# Reading a minibinder's interface with proteasome chaperone 4

Target, proteasome chaperone 4 from Nakaseomyces: MSQIVVDGLLVRVDCDVEDGVKSPISLNLCLSGDEELKSSRLECYYYTIMGRKDDVLGIPLRDTSSDWIRDLARLCATMITKKYNKPCYVTISTVGENNFQASTIPLLAAVKEHVATLVN

Starting minibinder, 92 residues: MEEVLAEFLKLLKKVIKYLSENENISLKELRKIASELAEKEAKLDDEAYDLLAKIIEYKQEVYEKADGEFDLEVLLAVFDEYIKELARKIRQ

This is the structural model for those sequences.
């Protein structure tokens, strides 16, 4: 489990990688605006795969009313599938409120760096 | 090939419905869901995976035409149609 802080938003990152050519990567993000751990709520579950046209294809398996959270999940999943040519499952959960917003580019960069430490 | 894909789609449909009905899902349970999906997905051969990609591409196109306000029940209905078609091919 890893932690990222962007614009005061605490993001706990959990990533699972299994051996195998077709084995998907599972990424779980938990967003918190305060430092206390409470029960989390699942906001978004996003699935991506590599298509035949070298494009990433994705659908939500659970959608959210938060455009920012949905976009974060889609961008993370798309980035991982494109980089590793593997299916990806991204979940985003929140503690407390679900109206979070933060600078997306630094957060994506931190997630990318974390996943890179786990995937050969 | 068709049998493995149909089972994966059935599991995916169950997961989608479960996720729509529950908000308080622990990290442990999320890891279990991902593991079950990954196990069945890993069994797909290249031909089955290509068909899965076409199904998802179709759903992505429908989602974009609905301006991002895609109904979950429509997604499930499309999966049901593909599962039925695969079941027919298996019985032939």

The site is mostly β-strand, with tyrosines Y45, Y47 and Y89, a largely nonpolar stretch from L57 to L61, and charged residues such as D14, D16 and R52. The binder meets it with three helices and adjoining loops. All structures and outcomes here are computed predictions, with nothing measured. Each round makes one substitution in the incumbent, the best binder so far.

## 1. A34T

What does A34T do in helix 2? Predicted binding is stronger. The alanine only grazes target S26 and Y45, whereas threonine hydrogen-bonds to Y45 and packs against Y89. Its hydroxyl and methyl group seem well matched to tyrosines, which offer both a polar tip and a nonpolar ring. Binder F8 also gains contact with target Y47, and A34T is carried forward.

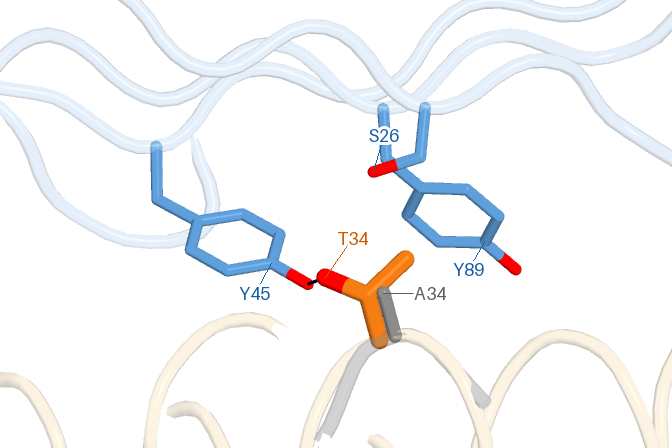
A34T is shown beside target S26, Y45 and Y89, with the old side chain gray, the new one orange and target residues blue. Only one of the repeated predictions is pictured each time, with dashes for its possible hydrogen bonds; a bond that most other predictions lack is treated as absent in the text.

## 2. F70M

How does F70M fare in a binder loop? Predicted binding is about the same. Phenylalanine rests on target P60 and D63, while the flexible methionine finds no lasting partner, and binder K59 loses contact with target I59. These contacts apparently contribute little, and the incumbent stays.

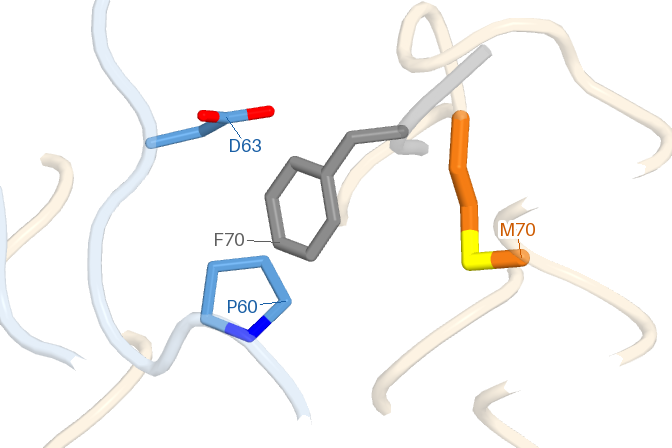
F70M is shown with target P60 and D63.

## 3. D50N

What happens when D50N removes a charge from helix 3? Predicted binding hardly moves. In this incumbent the aspartate only brushes target R52, and asparagine does likewise. There seems to be little charge pairing to lose, and D50 remains.

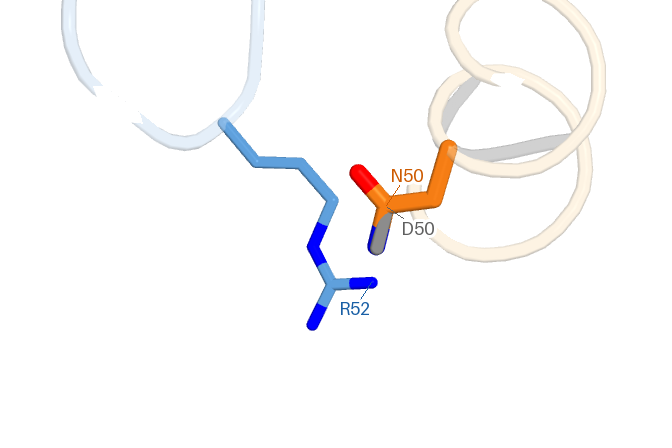
D50N is shown next to target R52.

## 4. Q60V

What about Q60V, further along helix 3? It leaves predicted binding essentially unchanged. Glutamine just reaches target L57 and G58, and the shorter valine makes no consistent contact. A nonpolar side chain presumably gains nothing if it falls short of the surface, so Q60 stays.

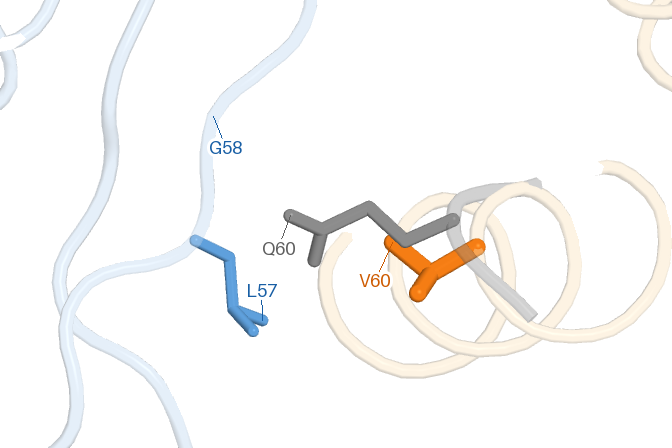
Q60V is shown near target L57 and G58.

## 5. F70H

How does the loop respond to F70H? Predicted binding matches the incumbent's. The smaller, more polar ring keeps phenylalanine's contact with target D63 but loses P60, while binder D50 settles against target R52. Together with F70M, this suggests a tolerant position. The substitution is not kept.

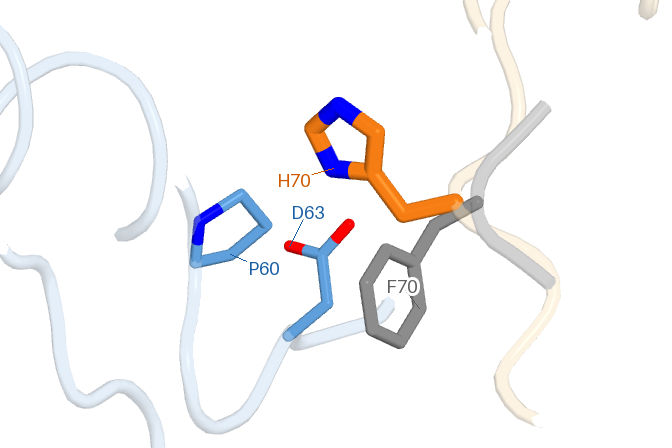
F70H appears alongside target P60 and D63.

## 6. Y49E

What follows from Y49E in helix 3? Predicted binding is roughly level. Tyrosine packs on target I49, whereas glutamate forms a salt bridge with target K22. Binder D50 gains packing on target R52, and binder K59 loses target I59. The gains may offset the losses, and Y49 stays.

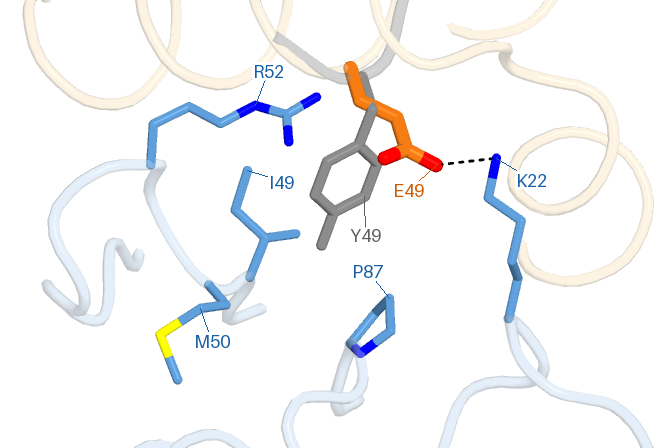
Y49E is shown among target K22, I49, M50, R52 and P87.

## 7. E41K

What does reversing a helix 2 charge with E41K do? The design is predicted to bind more weakly. Glutamate hydrogen-bonds to target Y47 and Y89 and packs on Y47 and P87. Lysine retains only the P87 contact. Its charged amine cannot accept hydrogen bonds from tyrosine hydroxyls, which plausibly explains the loss. The incumbent holds.

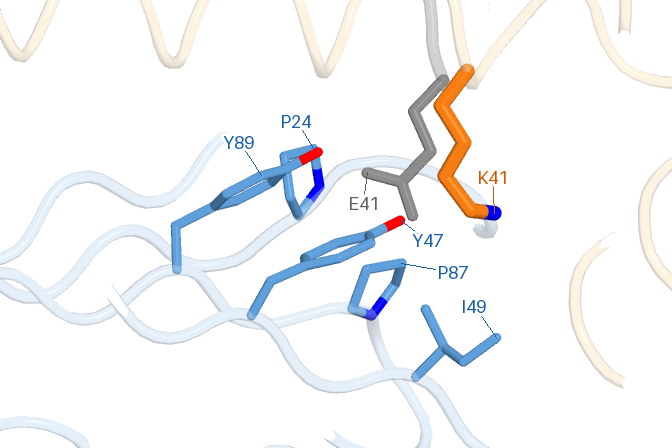
E41K is shown with target P24, Y47, I49, P87 and Y89.

## 8. L19V

How does L19V play out in helix 1? There is no appreciable change in predicted binding. Both residues pack on target Y45 and R62 and make a backbone hydrogen bond to R62. Valine trades leucine's contact with target L61 for one with L42. Either nonpolar shape seems to serve, and L19 is retained.

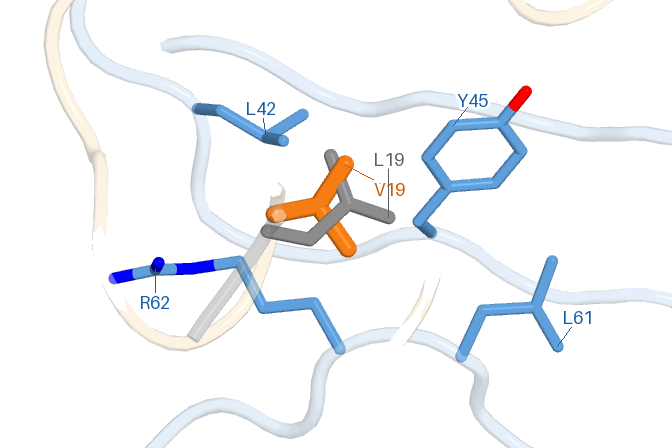
L19V appears with target L42, Y45, L61 and R62.

## 9. F8R

And F8R, earlier in helix 1? Predicted binding is weaker. Phenylalanine packs against target Y47, while arginine hydrogen-bonds to Y47 and Y89. The new bonds probably fail to repay the lost ring packing and the cost of drawing a charge out of water. Binder K54 is no longer close to the like-charged target R52, but that does not rescue the design, and F8 stays.

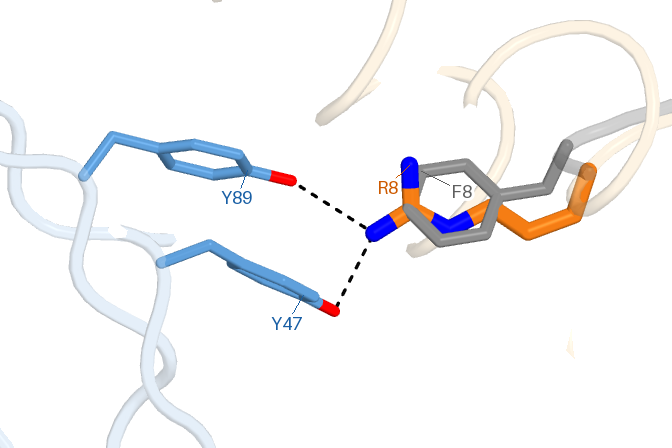
F8R is shown beside target Y47 and Y89.

## 10. A53S

What comes of adding a hydroxyl to helix 3 with A53S? Predicted binding is much as before. Alanine lightly touches target I49 and L57, and serine adds only a glancing contact with R52. The hydroxyl finds no hydrogen bond across the interface, which may be why it gains nothing. A53 remains.

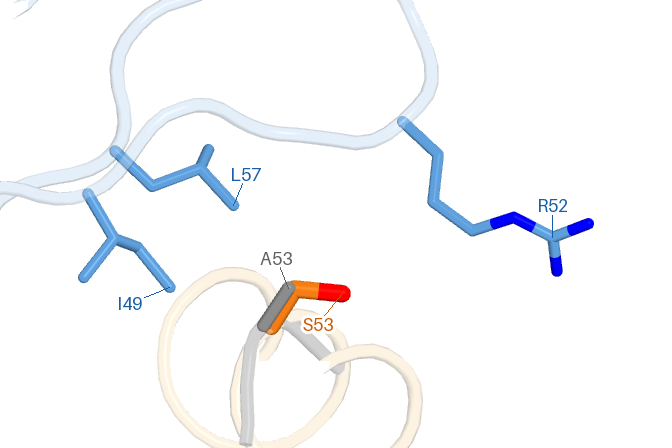
A53S is shown near target I49, R52 and L57.

## 11. E41H

What does E41H do in helix 2? This design is predicted to bind more tightly. Histidine keeps glutamate's hydrogen bond to target Y47 and its packing on P87, but gives up the bond to Y89 and the packing on Y47. Elsewhere, binder Y49 now packs on target R52, and binder K54 is no longer close to that like charge.

Since both glutamate and histidine bond to Y47 and lysine does not, that bond may matter more than negative charge. The local contacts do not explain histidine's advantage, though the changes around R52 may contribute. E41H joins A34T in the incumbent.

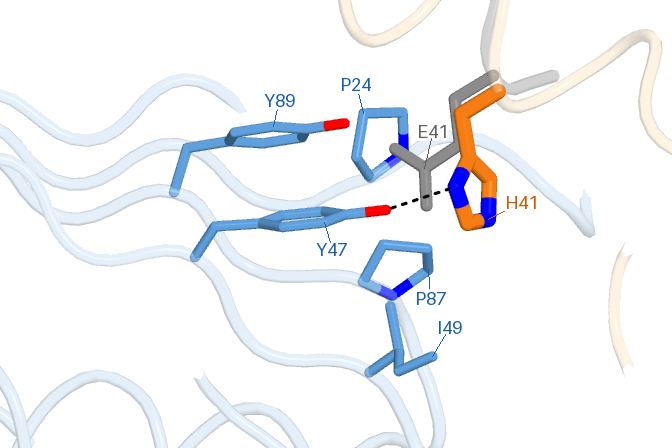
E41H is shown among target P24, Y47, I49, P87 and Y89.

## 12. A42K

What about A42K, next door in helix 2? Predicted binding stays about level. Alanine has no regular target partner, while lysine forms a salt bridge with target E18 and packs on K22 and S23. Such peripheral pairs often compete with water, which may explain the lack of benefit. The substitution is not adopted.

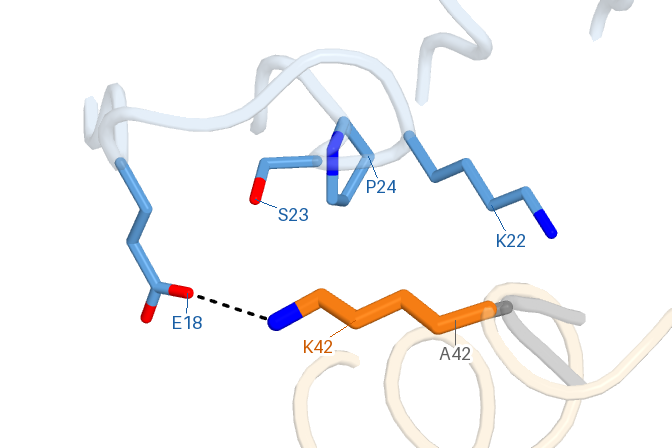
A42K appears with target E18, K22, S23 and P24.

## 13. L27Q

How does L27Q fare near the start of helix 2? It makes predicted binding weaker. Leucine packs on target D14 and N28, and glutamine replaces this with a hydrogen bond to target S93. New contacts elsewhere, including a salt bridge from binder E23 to target R41, do not compensate. Leucine's packing appears useful even against polar neighbours, and it stays.

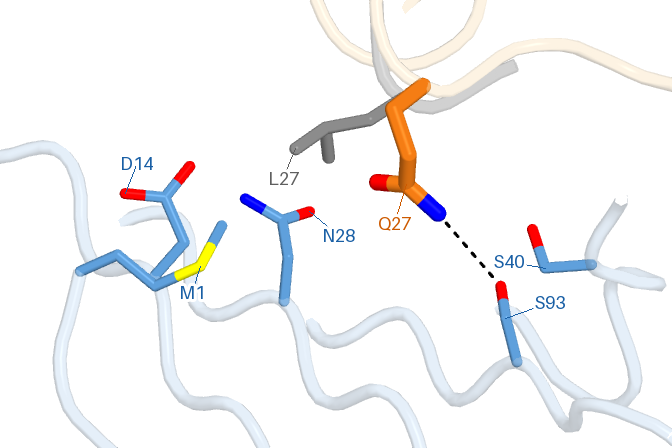
L27Q is shown with target M1, D14, N28, S40 and S93.

## 14. L37Q

What does the same exchange do later in helix 2, as L37Q? Predicted binding is much weaker. Leucine packs on target Y45 and Y89. Glutamine hydrogen-bonds to both but packs only on Y89, and binder T34 loses its own bond to Y45. Binder Y49 and L52 also lose their packing on target R52 and I49, respectively, although a few contacts form elsewhere. A polar amide seems to unsettle a patch that suits a nonpolar side chain. L37 is kept.

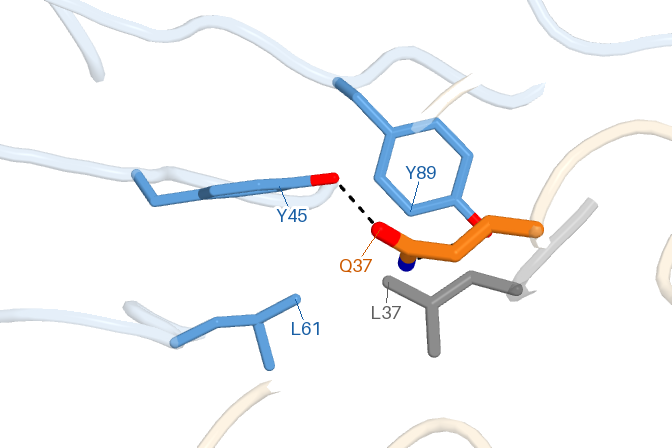
L37Q is shown beside target Y45, L61 and Y89.

## 15. L52V

What happens when L52V shortens a side chain in helix 3? The design is predicted to bind far more weakly. Leucine packs on target I49, while valine only skims I49 and Y47. Binder F8, L27 and Y49 each lose a contact too, though binder E23 and H41 gain some. Leucine's reach may help seat the whole binder, and valine is also less favorable in a helix. The incumbent stands.

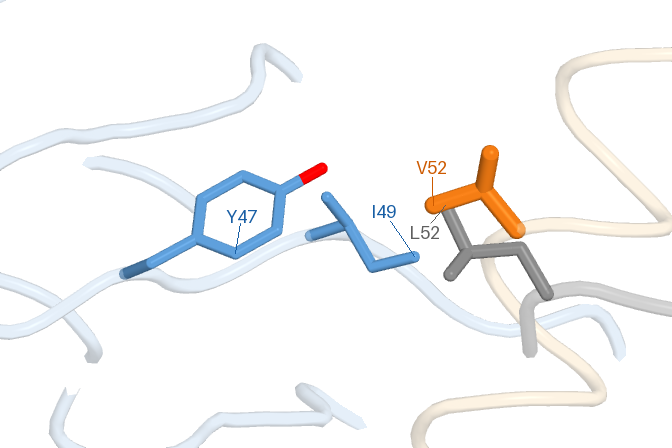
L52V appears next to target Y47 and I49.

## 16. Y49E

How does Y49E fare in helix 3 now that the binder carries H41? Predicted binding is weaker. In this incumbent, tyrosine packs on target I49 and R52 and hydrogen-bonds to the backbone of M50. Glutamate merely packs on target K22, whose salt bridge goes to binder D46, and binder K54 again approaches the like-charged target R52. The substitution that was neutral in round 6 probably costs more here because tyrosine is doing more. Y49 stays.

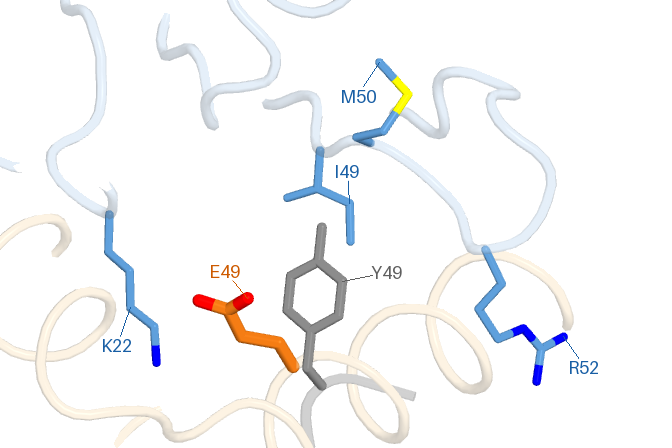
Y49E is shown with target K22, I49, M50 and R52.

## 17. L27E

What does L27E bring to helix 2? Predicted binding is weaker than the incumbent's. Leucine's packing on target D14 and N28 disappears, and glutamate finds no stable partner. Binder L30 also loses target T91, despite gains elsewhere. Repulsion from D14 may contribute, but neutral glutamine also weakened predicted binding, so lost packing is the likelier shared cause. L27 remains.

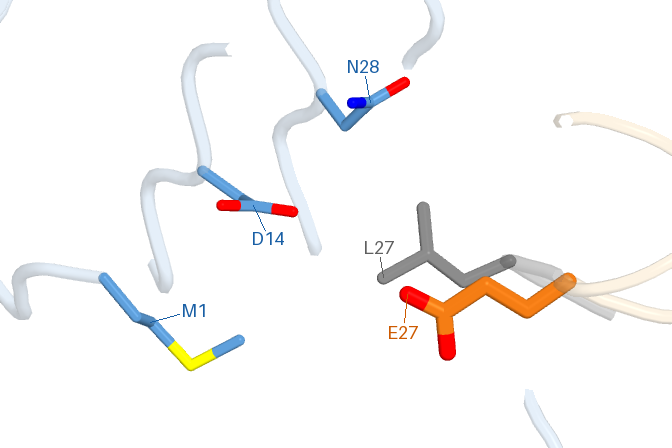
L27E is shown near target M1, D14 and N28.

## What this target wants

The best design is A34T + E41H, which has a confidently modelled interface and is predicted to bind far more tightly than the start.

Its sequence: MEEVLAEFLKLLKKVIKYLSENENISLKELRKITSELAEKHAKLDDEAYDLLAKIIEYKQEVYEKADGEFDLEVLLAVFDEYIKELARKIRQ

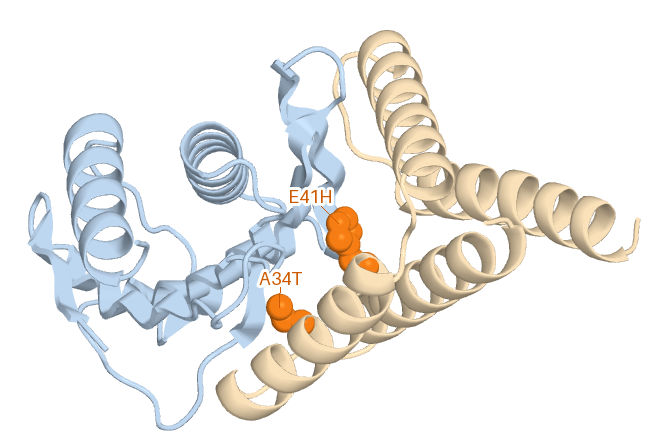
The whole final complex is shown with the target pale blue, the binder pale orange and the side chains changed from the start as orange spheres.

Around target Y45, Y47 and Y89, the predictions favor nonpolar packing with selected hydrogen bonds. On the binder, that means an aromatic ring at 8, leucine at 37, threonine at 34 to bond with Y45, and histidine at 41 to bond with Y47. They also favor leucine at 27 against target D14 and N28, leucine at 52 to reach target I49 and, with H41 present, tyrosine at 49.

Binder L12, I16, L30 and I56 add nonpolar contacts, and binder R31 pairs with target D14 and D16, though none of these is tested. Binder positions 19, 42, 50, 53, 60 and 70 tolerate the substitutions tried.

The predictions argue against shortening binder L52, placing lysine at 41, or exchanging the packing at 8, 27 or 37 for polar or charged groups, even when those groups make new hydrogen bonds.